# Fitting an antibody to CcmL

How can one binding surface cover greasy side chains while also satisfying the charges and backbone groups beside them? Burying a leucine is usually favorable, but burying a polar group costs energy unless a new partner replaces its water. This site on CcmL, a carbon dioxide concentrating mechanism protein from Eubacteriales, poses both problems to an antibody Fv.

Target sequence: MLLGQVAGKVWATKKSPALTGQAFLTVRVGERLLVCADCVGAGEGETVLVATGGAARVAAGAELPIDAAIVGILDES

Starting Fv: VH: EVQLVESGGGLVKPGGSLKLSCAASGFTFGSYYQSWVRQSPEKRLEWVAEVTAYAGLTYYPDTLTGRFTISRDNAKNTLYLEMTSLRSEDTAMYYCASSDDTIDYWGQGTLVTVSA VL: DIVMTQSPSSLAVSVGEKVTMSCRSSQSSSYSSLLRLAIAWFQQKPGQSPKMLIYWGSNRASGVPDRFTGSGSGTDFTLTISSVQAEDLAVYYCKQNFSTYTFGGGTKLEIK

Predicted starting complex, target first:
């Protein structure tokens, strides 16, 4: 899993039917900026746990064409 | 059976260029992150490039940015690494790898030697 | 830059002995207690490519014998082999993927 900070929302004019209703956020992980399905209702500036690849699809939906999913929102401690 | 087969390695002079390929079979290539990892003669492992499965985002360590380019062709189940401005410290075995958090597949590697 | 420091650099043991090797991260973060979830351990036998043994700090990958145990907290992580077998001759690497991908320098395990 990765640890990152939510950097913003992803807005698309059009989505594939499989992604309809799925919220996406950008998450900064070190120097990387990932596009993550939001499984937990995270907000900008929050620190989050991110699952990648197959683990992301287990969390957000097995048939979704996604690379990453936010699976937790973290407190400062 | 999962297979990753690297090719395109060889001997090249400093300042030269080389393009590596990795042919994948036996798994759903398009659903996995693809990476290049190199191993020096001293056996140190170093990640050199990554491309995500669906968004196609690419990442590199700062020391390699601008010299190495990763790309993938999901229709051909093939991963590429284009290397330019090669230096002697780029001498290594180059592995292609396909992974997520819980599984990974590695090829057997292709040797790149950068020598005057 | 993140540095993953492994120790010892090499060791030799007899079959059946317990082996413990360590990996320390230079990552400084208020969330370092979660760093274990970004830790993986790899085995590389002579003439072979690396193979993942442990992911998320303590989970064994598919087909990995239960004699391999990953543990640790904070910035200090441990791979333990409870009863070494002859086929365990390898170099063992830790890897962190918390903010960047960084491998440790490896621990070479030899069998007496």
């Amino acid at each position: 899993m990765l640890l990152g900070q939510v950097a913003g929302k992803v807005w698309a004019t059009k989505k594939s039917p499989a992604l309809t209703g799925q919220a996406f956020l950008t998450v900064r992980v070190g120097e990387r900026l990932l596009v993550c399905a939001d499984c937990v209702g995270a907000g900008e500036g929050e620190t989050v746990l991110v699952a990648t690849g197959g683990a992301a699809r287990v969390a957000a939906g097995a048939e979704l064409p996604i690379d990453a999913a936010i699976v937790g929102i973290l407190d400062e401690s | 059976e999962v297979q990753l087969v690297e090719s395109g390695g060889g001997l090249v002079k400093p300042g030269g260029s080389l393009k590596l390929s990795c042919a994948a079979s036996g798994f759903t290539f398009g659903s996995y992150y693809q990476s290049w990892v190199r191993q020096s003669p001293e056996k140190r492992l170093e990640w050199v490039a990554e491309v995500t499965a669906y968004a196609g985002l690419t990442y590199y360590p700062d020391t390699l940015t601008g010299r190495f380019t990763i790309s993938r062709d999901n229709a051909k189940n093939t991963l590429y690494l284009e290397m330019t401005s090669l230096r002697s410290e780029d001498t290594a075995m180059y592995y292609c790898a396909s992974s997520d958090d819980t599984i990974d597949y590695w090829g057997q590697g292709t040797l790149v030697t950068v020598s005057a | 830059d993140i540095v993953m420091t492994q120790s010892p650099s090499s060791l030799a043991v007899s079959v059946g002995e317990k082996v413990t090797m360590s990996c320390r991260s230079s990552q400084s973060s208020s969330y370092s207690s979660l760093l274990r979830l970004a830790i993986a351990w790899f085995q590389q036998k002579p003439g072979q490519s690396p193979k993942m043994l442990i992911y998320w700090g303590s989970n064994r990958a598919s087909g990995v014998p239960d004699r391999f145990t990953g543990s640790g907290s904070g910035t200090d992580f441990t791979l333990t082999i409870s009863s070494v077998q002859a086929e365990d001759l390898a170099v063992y690497y830790c890897k962190q993927n918390f903010s960047t991908y960084t491998f440790g320098g490896g621990t070479k395990l030899e069998i007496k």

All structures and effects on binding here are computed, not measured. Numbering is sequential along each chain. Binder residues are labeled VH or VL, and unlabeled residues belong to the target. Each mutant is built on the reference, the best design so far.

## 1. VL position 38

The first swap, VL A38H, replaces an alanine that only grazes M1. The mutant is predicted to bind more tightly than the starting Fv and becomes the reference. Histidine lies against L2 and L3 and hydrogen-bonds to the L3 backbone, probably filling space that alanine cannot reach.

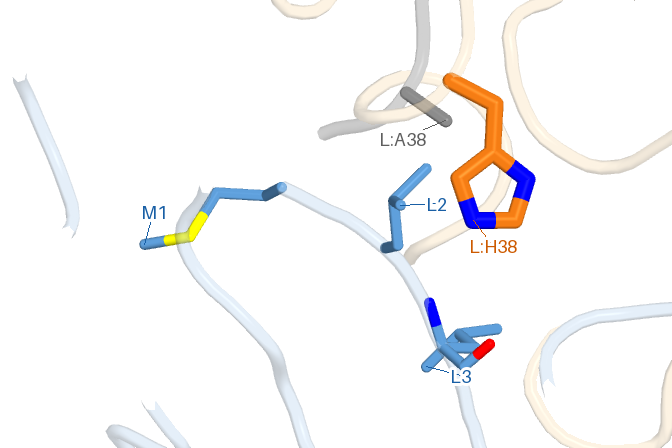
VL A38H beside M1, L2 and L3, with the old side chain gray, the new one orange and target residues blue. The close-ups each come from a single predicted structure, whose polar contacts are dashed; a bond that most other predictions lack is treated as absent in the text.

## 2. VH 57 and 59, VL 38 and 97

VH L57V, VH Y59G, VL H38E and VL N97L come together. The leucine brushes L33 and V35, the tyrosine contacts R32 and L33, the histidine covers L2 and L3, and the asparagine's backbone bonds to R32.

When modeled, the complex is greatly destabilized, and no reliable structure emerges. Losing a ring and placing a carboxylate beside leucines are both plausible costs.

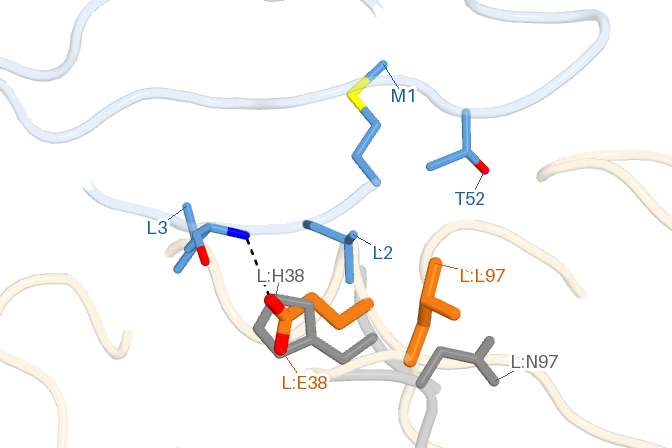
VL H38E and VL N97L near M1, L2, L3 and T52.

## 3. Exchanging rings and leucines

VH Y59W alters the ring against R32, while VL L34T, VL L37M and VL F98L alter contacts with L3 and L74, with M1, and with L3, V29 and G30, respectively.

With these swaps, predicted binding weakens sharply. The binder's placement is uncertain, so contacts cannot identify the cause.

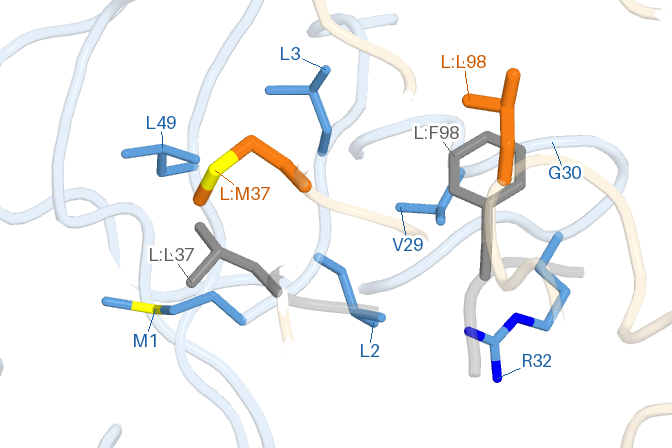
VL F98L and VL L37M among M1, L3, V29, G30 and R32.

## 4. VH 52 with light-chain loops

This mutant combines VH T52N, VL S30D, VL Y31D and VL F98G. The threonine hydrogen-bonds to D67, the serine has no lasting partner, and both rings touch L3, the tyrosine also covering T47 and L74.

It is expected to bind far less avidly than the reference. No dependable pose results, though losing two rings and adding acids near D75 and E76 could both hurt.

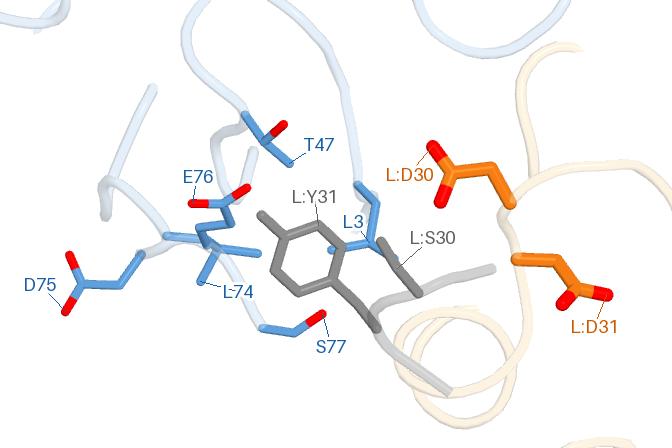
VL Y31D and VL S30D, laid onto the reference pose, near L3, T47, L74, D75 and E76.

## 5. Glycine out, proline in

VH G56L replaces a glycine that skims D67, and VL N97P replaces a residue whose backbone bonds to R32.

The computed result is a much weaker hit, with no settled pose. Both swaps restrict backbone geometry, which may distort their loops.

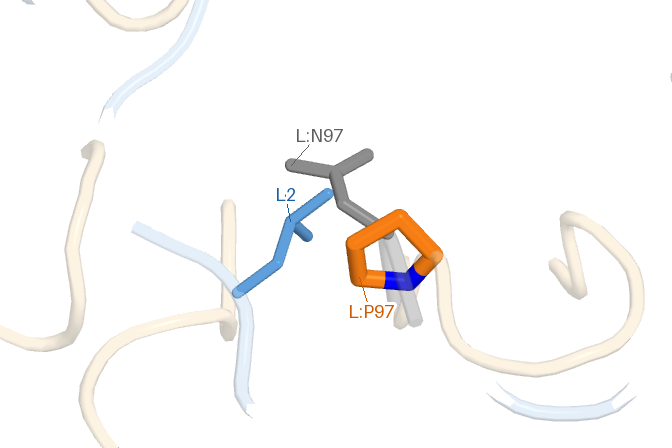
VL N97P beside L2.

## 6. The first loop of each chain

Next come VH S31K, VH Y33W, VL S32D and VL H38L. The VH serine's backbone bonds to R57, the tyrosine contacts D67, the VL serine has no steady partner, and the histidine covers L2 and L3.

These swaps are predicted to make a better binder, and all four carry forward. Tryptophan keeps the hydrogen bond to the D67 backbone and adds L34 and T52. Leucine gives up histidine's hydrogen bond but spans M1, L2 and L3. Broader nonpolar contact may explain the gain, although no swap is isolated.

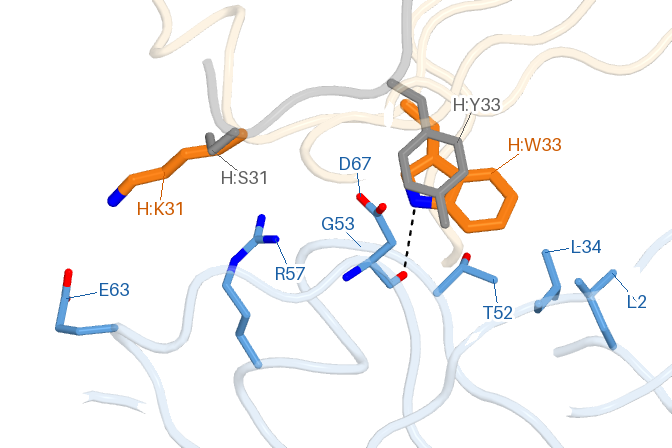
VH Y33W and VH S31K with L34, T52, R57 and D67.

## 7. Around the target's N-terminus

The swaps are VH D101V, VL L37I, VL L38D and VL Y101A. The aspartate hydrogen-bonds to M1 and T52, both leucines touch M1, and the tyrosine contacts L2 and R32.

Predicted binding is looser than the reference's. Valine meets A55 but loses the hydrogen bonds, isoleucine retains M1, the new aspartate scarcely reaches M1, and alanine loses contact. Both polar and nonpolar losses probably contribute.

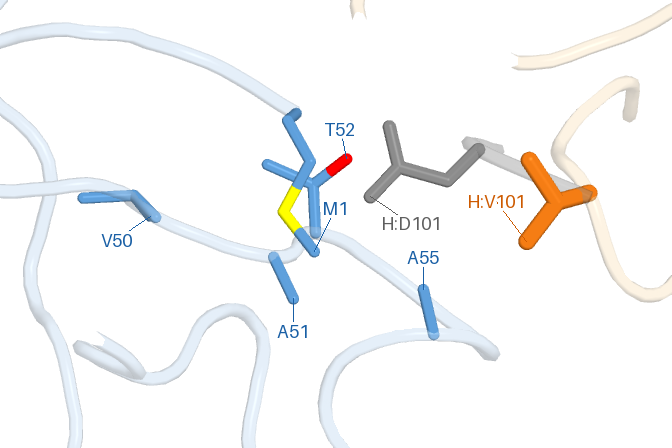
VH D101V beside M1, T52 and A55.

## 8. Three rings and an asparagine

Here VH Y32S and VH W33N join VL Y31M and VL N97M. The tryptophan covers L34, T52 and D67, and VL Y31 covers T47 and L74 through E76. The other two touch only lightly.

The modeled complex is strongly destabilized. Asparagine at VH 33 hardly reaches the target, and methionine at VL 31 contacts just L3 and T47. Lost aromatic surface likely outweighs the closer contact of VL M97 with L2.

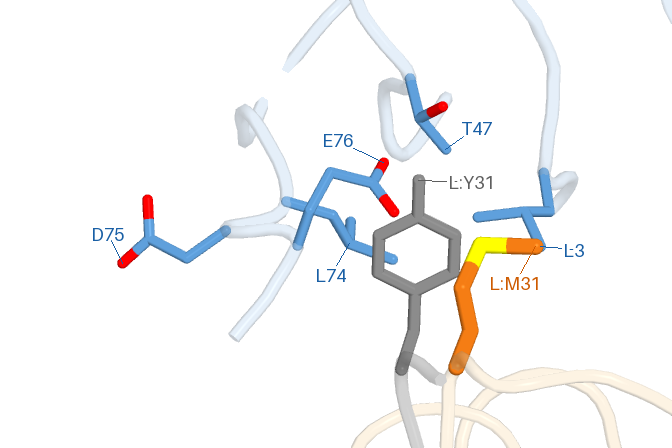
VL Y31M with L3, T47, L74, D75 and E76.

## 9. Near D67 and E76

This mutant carries VH Q34M, VH Y54F, VH A55L and VL S30K. The glutamine makes no steady target contact, the tyrosine rests on P65 through D67, the alanine's backbone bonds to D67, and the serine grazes E76.

Binding should strengthen, by prediction, so this becomes the reference. Phenylalanine preserves the ring's contacts, leucine reaches V35, lysine forms a salt bridge with E76, and methionine stays off the target. The added contacts are plausible contributors, but their shares are unknown.

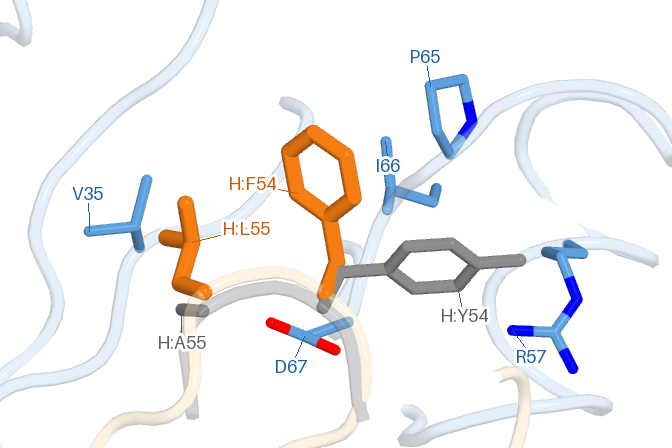
VH Y54F and VH A55L beside V35, P65, I66 and D67.

## 10. VH position 53

VH A53F enlarges a residue whose backbone hydrogen-bonds to D67.

The mutant is expected to bind much less avidly. The ring reaches R57 and I66 and the backbone bond survives, while VH D101 shifts its packing from T52 to A55. These contacts do not explain so large a loss, though crowding is possible. More contact need not mean a better fit.

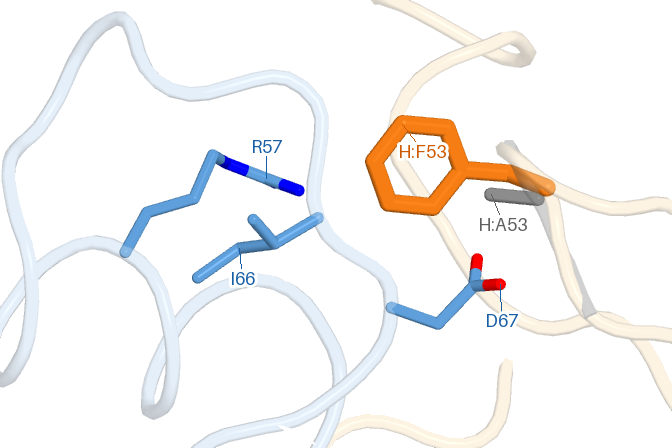
VH A53F beside R57, I66 and D67.

## 11. Related side chains

VH W33F and VH F54L change two rings flanking D67. VL K30R changes the partner of E76, and VL L34V shortens a contact with L74.

The prediction is a far weaker hit. Phenylalanine loses L34 and the bond to the D67 backbone, and leucine's side chain keeps only P65. Since the salt bridge and L74 contact persist, the VH swaps seem the likelier cause.

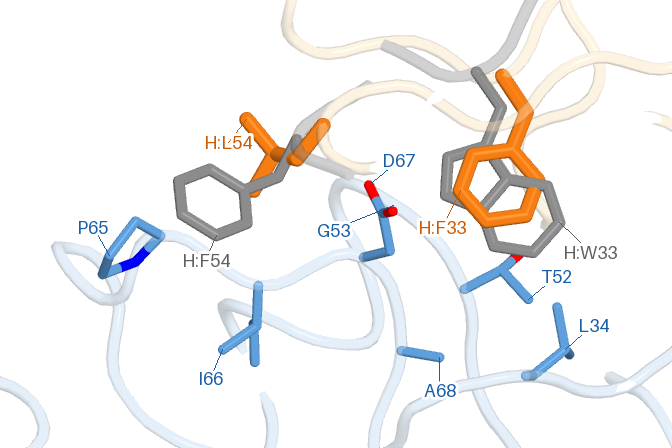
VH W33F and VH F54L with L34, T52, P65, I66 and D67.

## 12. Across the heavy-chain loops

VH W33F, VH T52Y and VH L55H all replace partners of D67, while VH D101N neutralizes the acid bonded to M1 and T52.

The swaps are predicted to leave a much poorer binder. Its pose is unresolved, but disturbing two hydrogen-bond networks at once may be responsible.

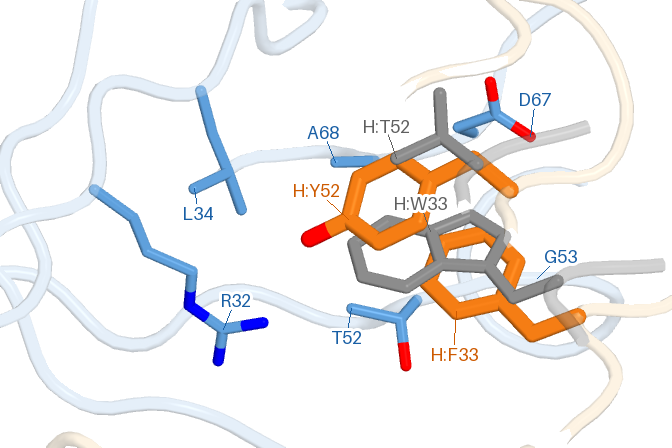
VH W33F and VH T52Y near R32, L34, T52 and D67.

## 13. Redistributing aromatic bulk

The swaps are VH W33H, VH Y59W, VH T102Y and VL L34I. The old rings share L34, the tyrosine also bonding to the L33 backbone. Threonine brushes A55, and leucine touches L74.

Computed binding is far looser. Both new rings at VH 33 and 59 miss L34, the L33 bond disappears, and VL Y101 releases R32. Closer contact with A55 apparently cannot compensate.

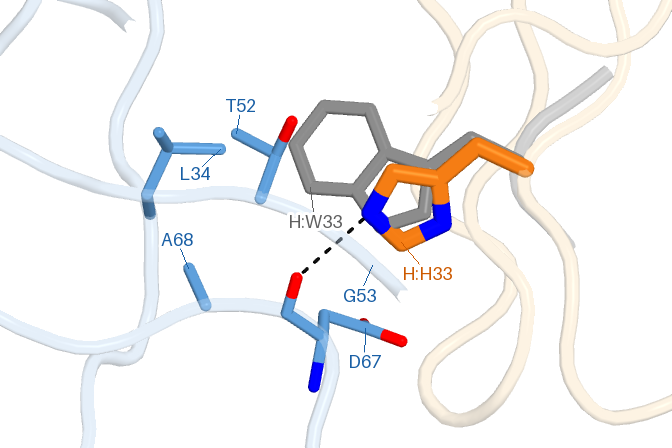
VH W33H with L34, T52, G53 and D67.

## 14. VH 101 with light-chain loops

VH D101Y accompanies VL Y31Q, VL W56L and VL T100Q. The aspartate bonds to M1 and T52, the tyrosine covers T47 and L74, the tryptophan covers M1 and A55, and the threonine skims R32.

In the model, the complex is severely destabilized. VH Y101 bonds to M1 but not T52, VL Q31 makes only glancing contact, VL L56 loses A55, and the E76 salt bridge breaks. Several losses probably add up.

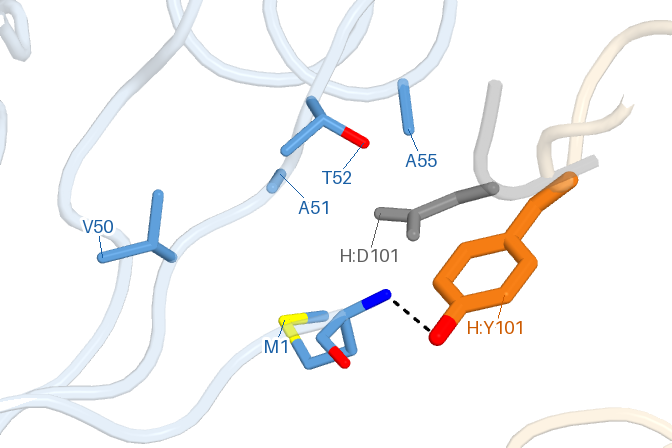
VH D101Y beside M1, T52 and A55.

## 15. Size and charge in CDR-H3

VH S99F and VH D100K come with VH L55A and VL L37M. The serine grazes T52, the aspartate contacts G53 and the G54 backbone, VH L55 touches V35, and VL L37 brushes M1 and L49.

Binding is expected to weaken greatly, and no trustworthy pose emerges. Added bulk and reversed charge may disrupt the fit along T52 to G54.

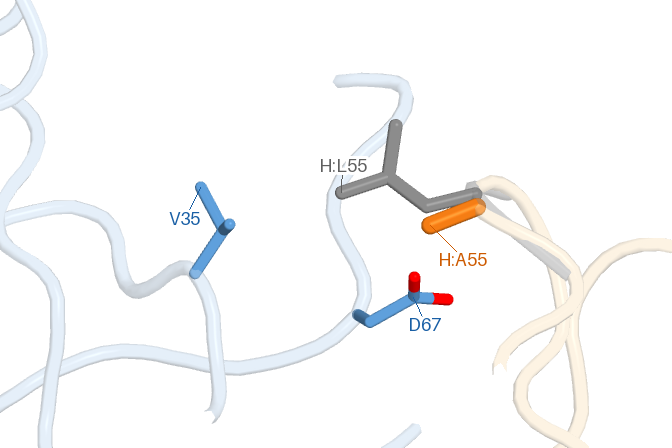
VH L55A beside V35 and D67.

## 16. CDR-H3 and CDR-L1

This mutant combines VH D101N, VH T102I, VL L35F and VL L37T. Only the aspartate, bonded to M1 and T52, has substantial target contacts.

It is predicted to bind far less avidly. Asparagine keeps the M1 bond but loses T52, and VL W56 slips off A55. This suggests that T52 prefers a carboxylate partner, although the other swaps may contribute.

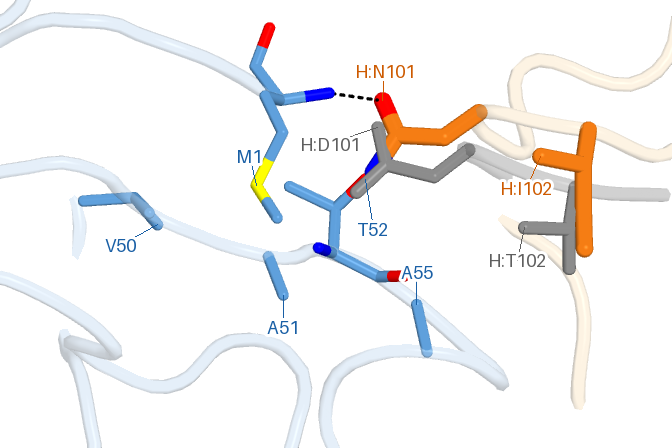
VH D101N and VH T102I near M1, T52 and A55.

## 17. VH 103 and VL 99

VH I103E changes a residue without steady target contact, and VL S99I changes one whose backbone bonds to R32.

The computed result is a stronger hit, and both swaps are kept. The R32 bond persists, and neither side chain gains a lasting partner. Elsewhere, VH Y59 settles against L33 and VL N97 against L2, so the benefit may be indirect.

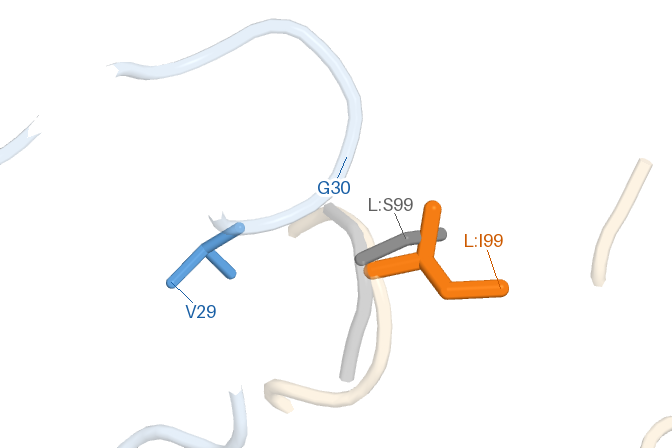
VL S99I near V29 and G30.

## What the predictions favor

Mutant 17 is the best design overall, predicted to bind far better than the start. It carries S31K, Y33W, Q34M, Y54F, A55L and I103E in VH, and S30K, S32D, A38L and S99I in VL.

Final Fv: VH: EVQLVESGGGLVKPGGSLKLSCAASGFTFGKYWMSWVRQSPEKRLEWVAEVTAFLGLTYYPDTLTGRFTISRDNAKNTLYLEMTSLRSEDTAMYYCASSDDTEDYWGQGTLVTVSA VL: DIVMTQSPSSLAVSVGEKVTMSCRSSQSSKYDSLLRLLIAWFQQKPGQSPKMLIYWGSNRASGVPDRFTGSGSGTDFTLTISSVQAEDLAVYYCKQNFITYTFGGGTKLEIK

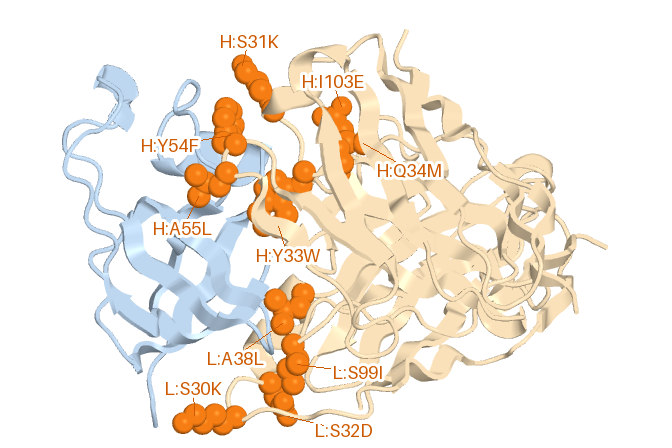
The final complex, with the target pale blue, the binder pale orange and side chains that differ from the start as orange spheres.

The predictions favor hydrogen-bonding anchors surrounded by nonpolar contact. D67 takes bonds from VH T52 and the backbone of VH 53 to 55, framed by tryptophan at VH 33, a ring at VH 54 and leucine at VH 55. Aspartates at VH 100 and 101 suit G54, T52 and M1. R32 pairs with VH E50 and lies against tyrosines at VH 59 and VL 101.

For M1, L2 and L3, the models favor a sizable uncharged residue at VL 38, supported by rings at VL 56 and 98. Tyrosine at VL 31 suits T47 and L74.

They disfavor phenylalanine in place of the small VH A53. Less certainly, because these swaps come in groups, they also disfavor smaller residues at VH 33, acids at VL 38, and loss of VH D101 or the interface's aromatic rings.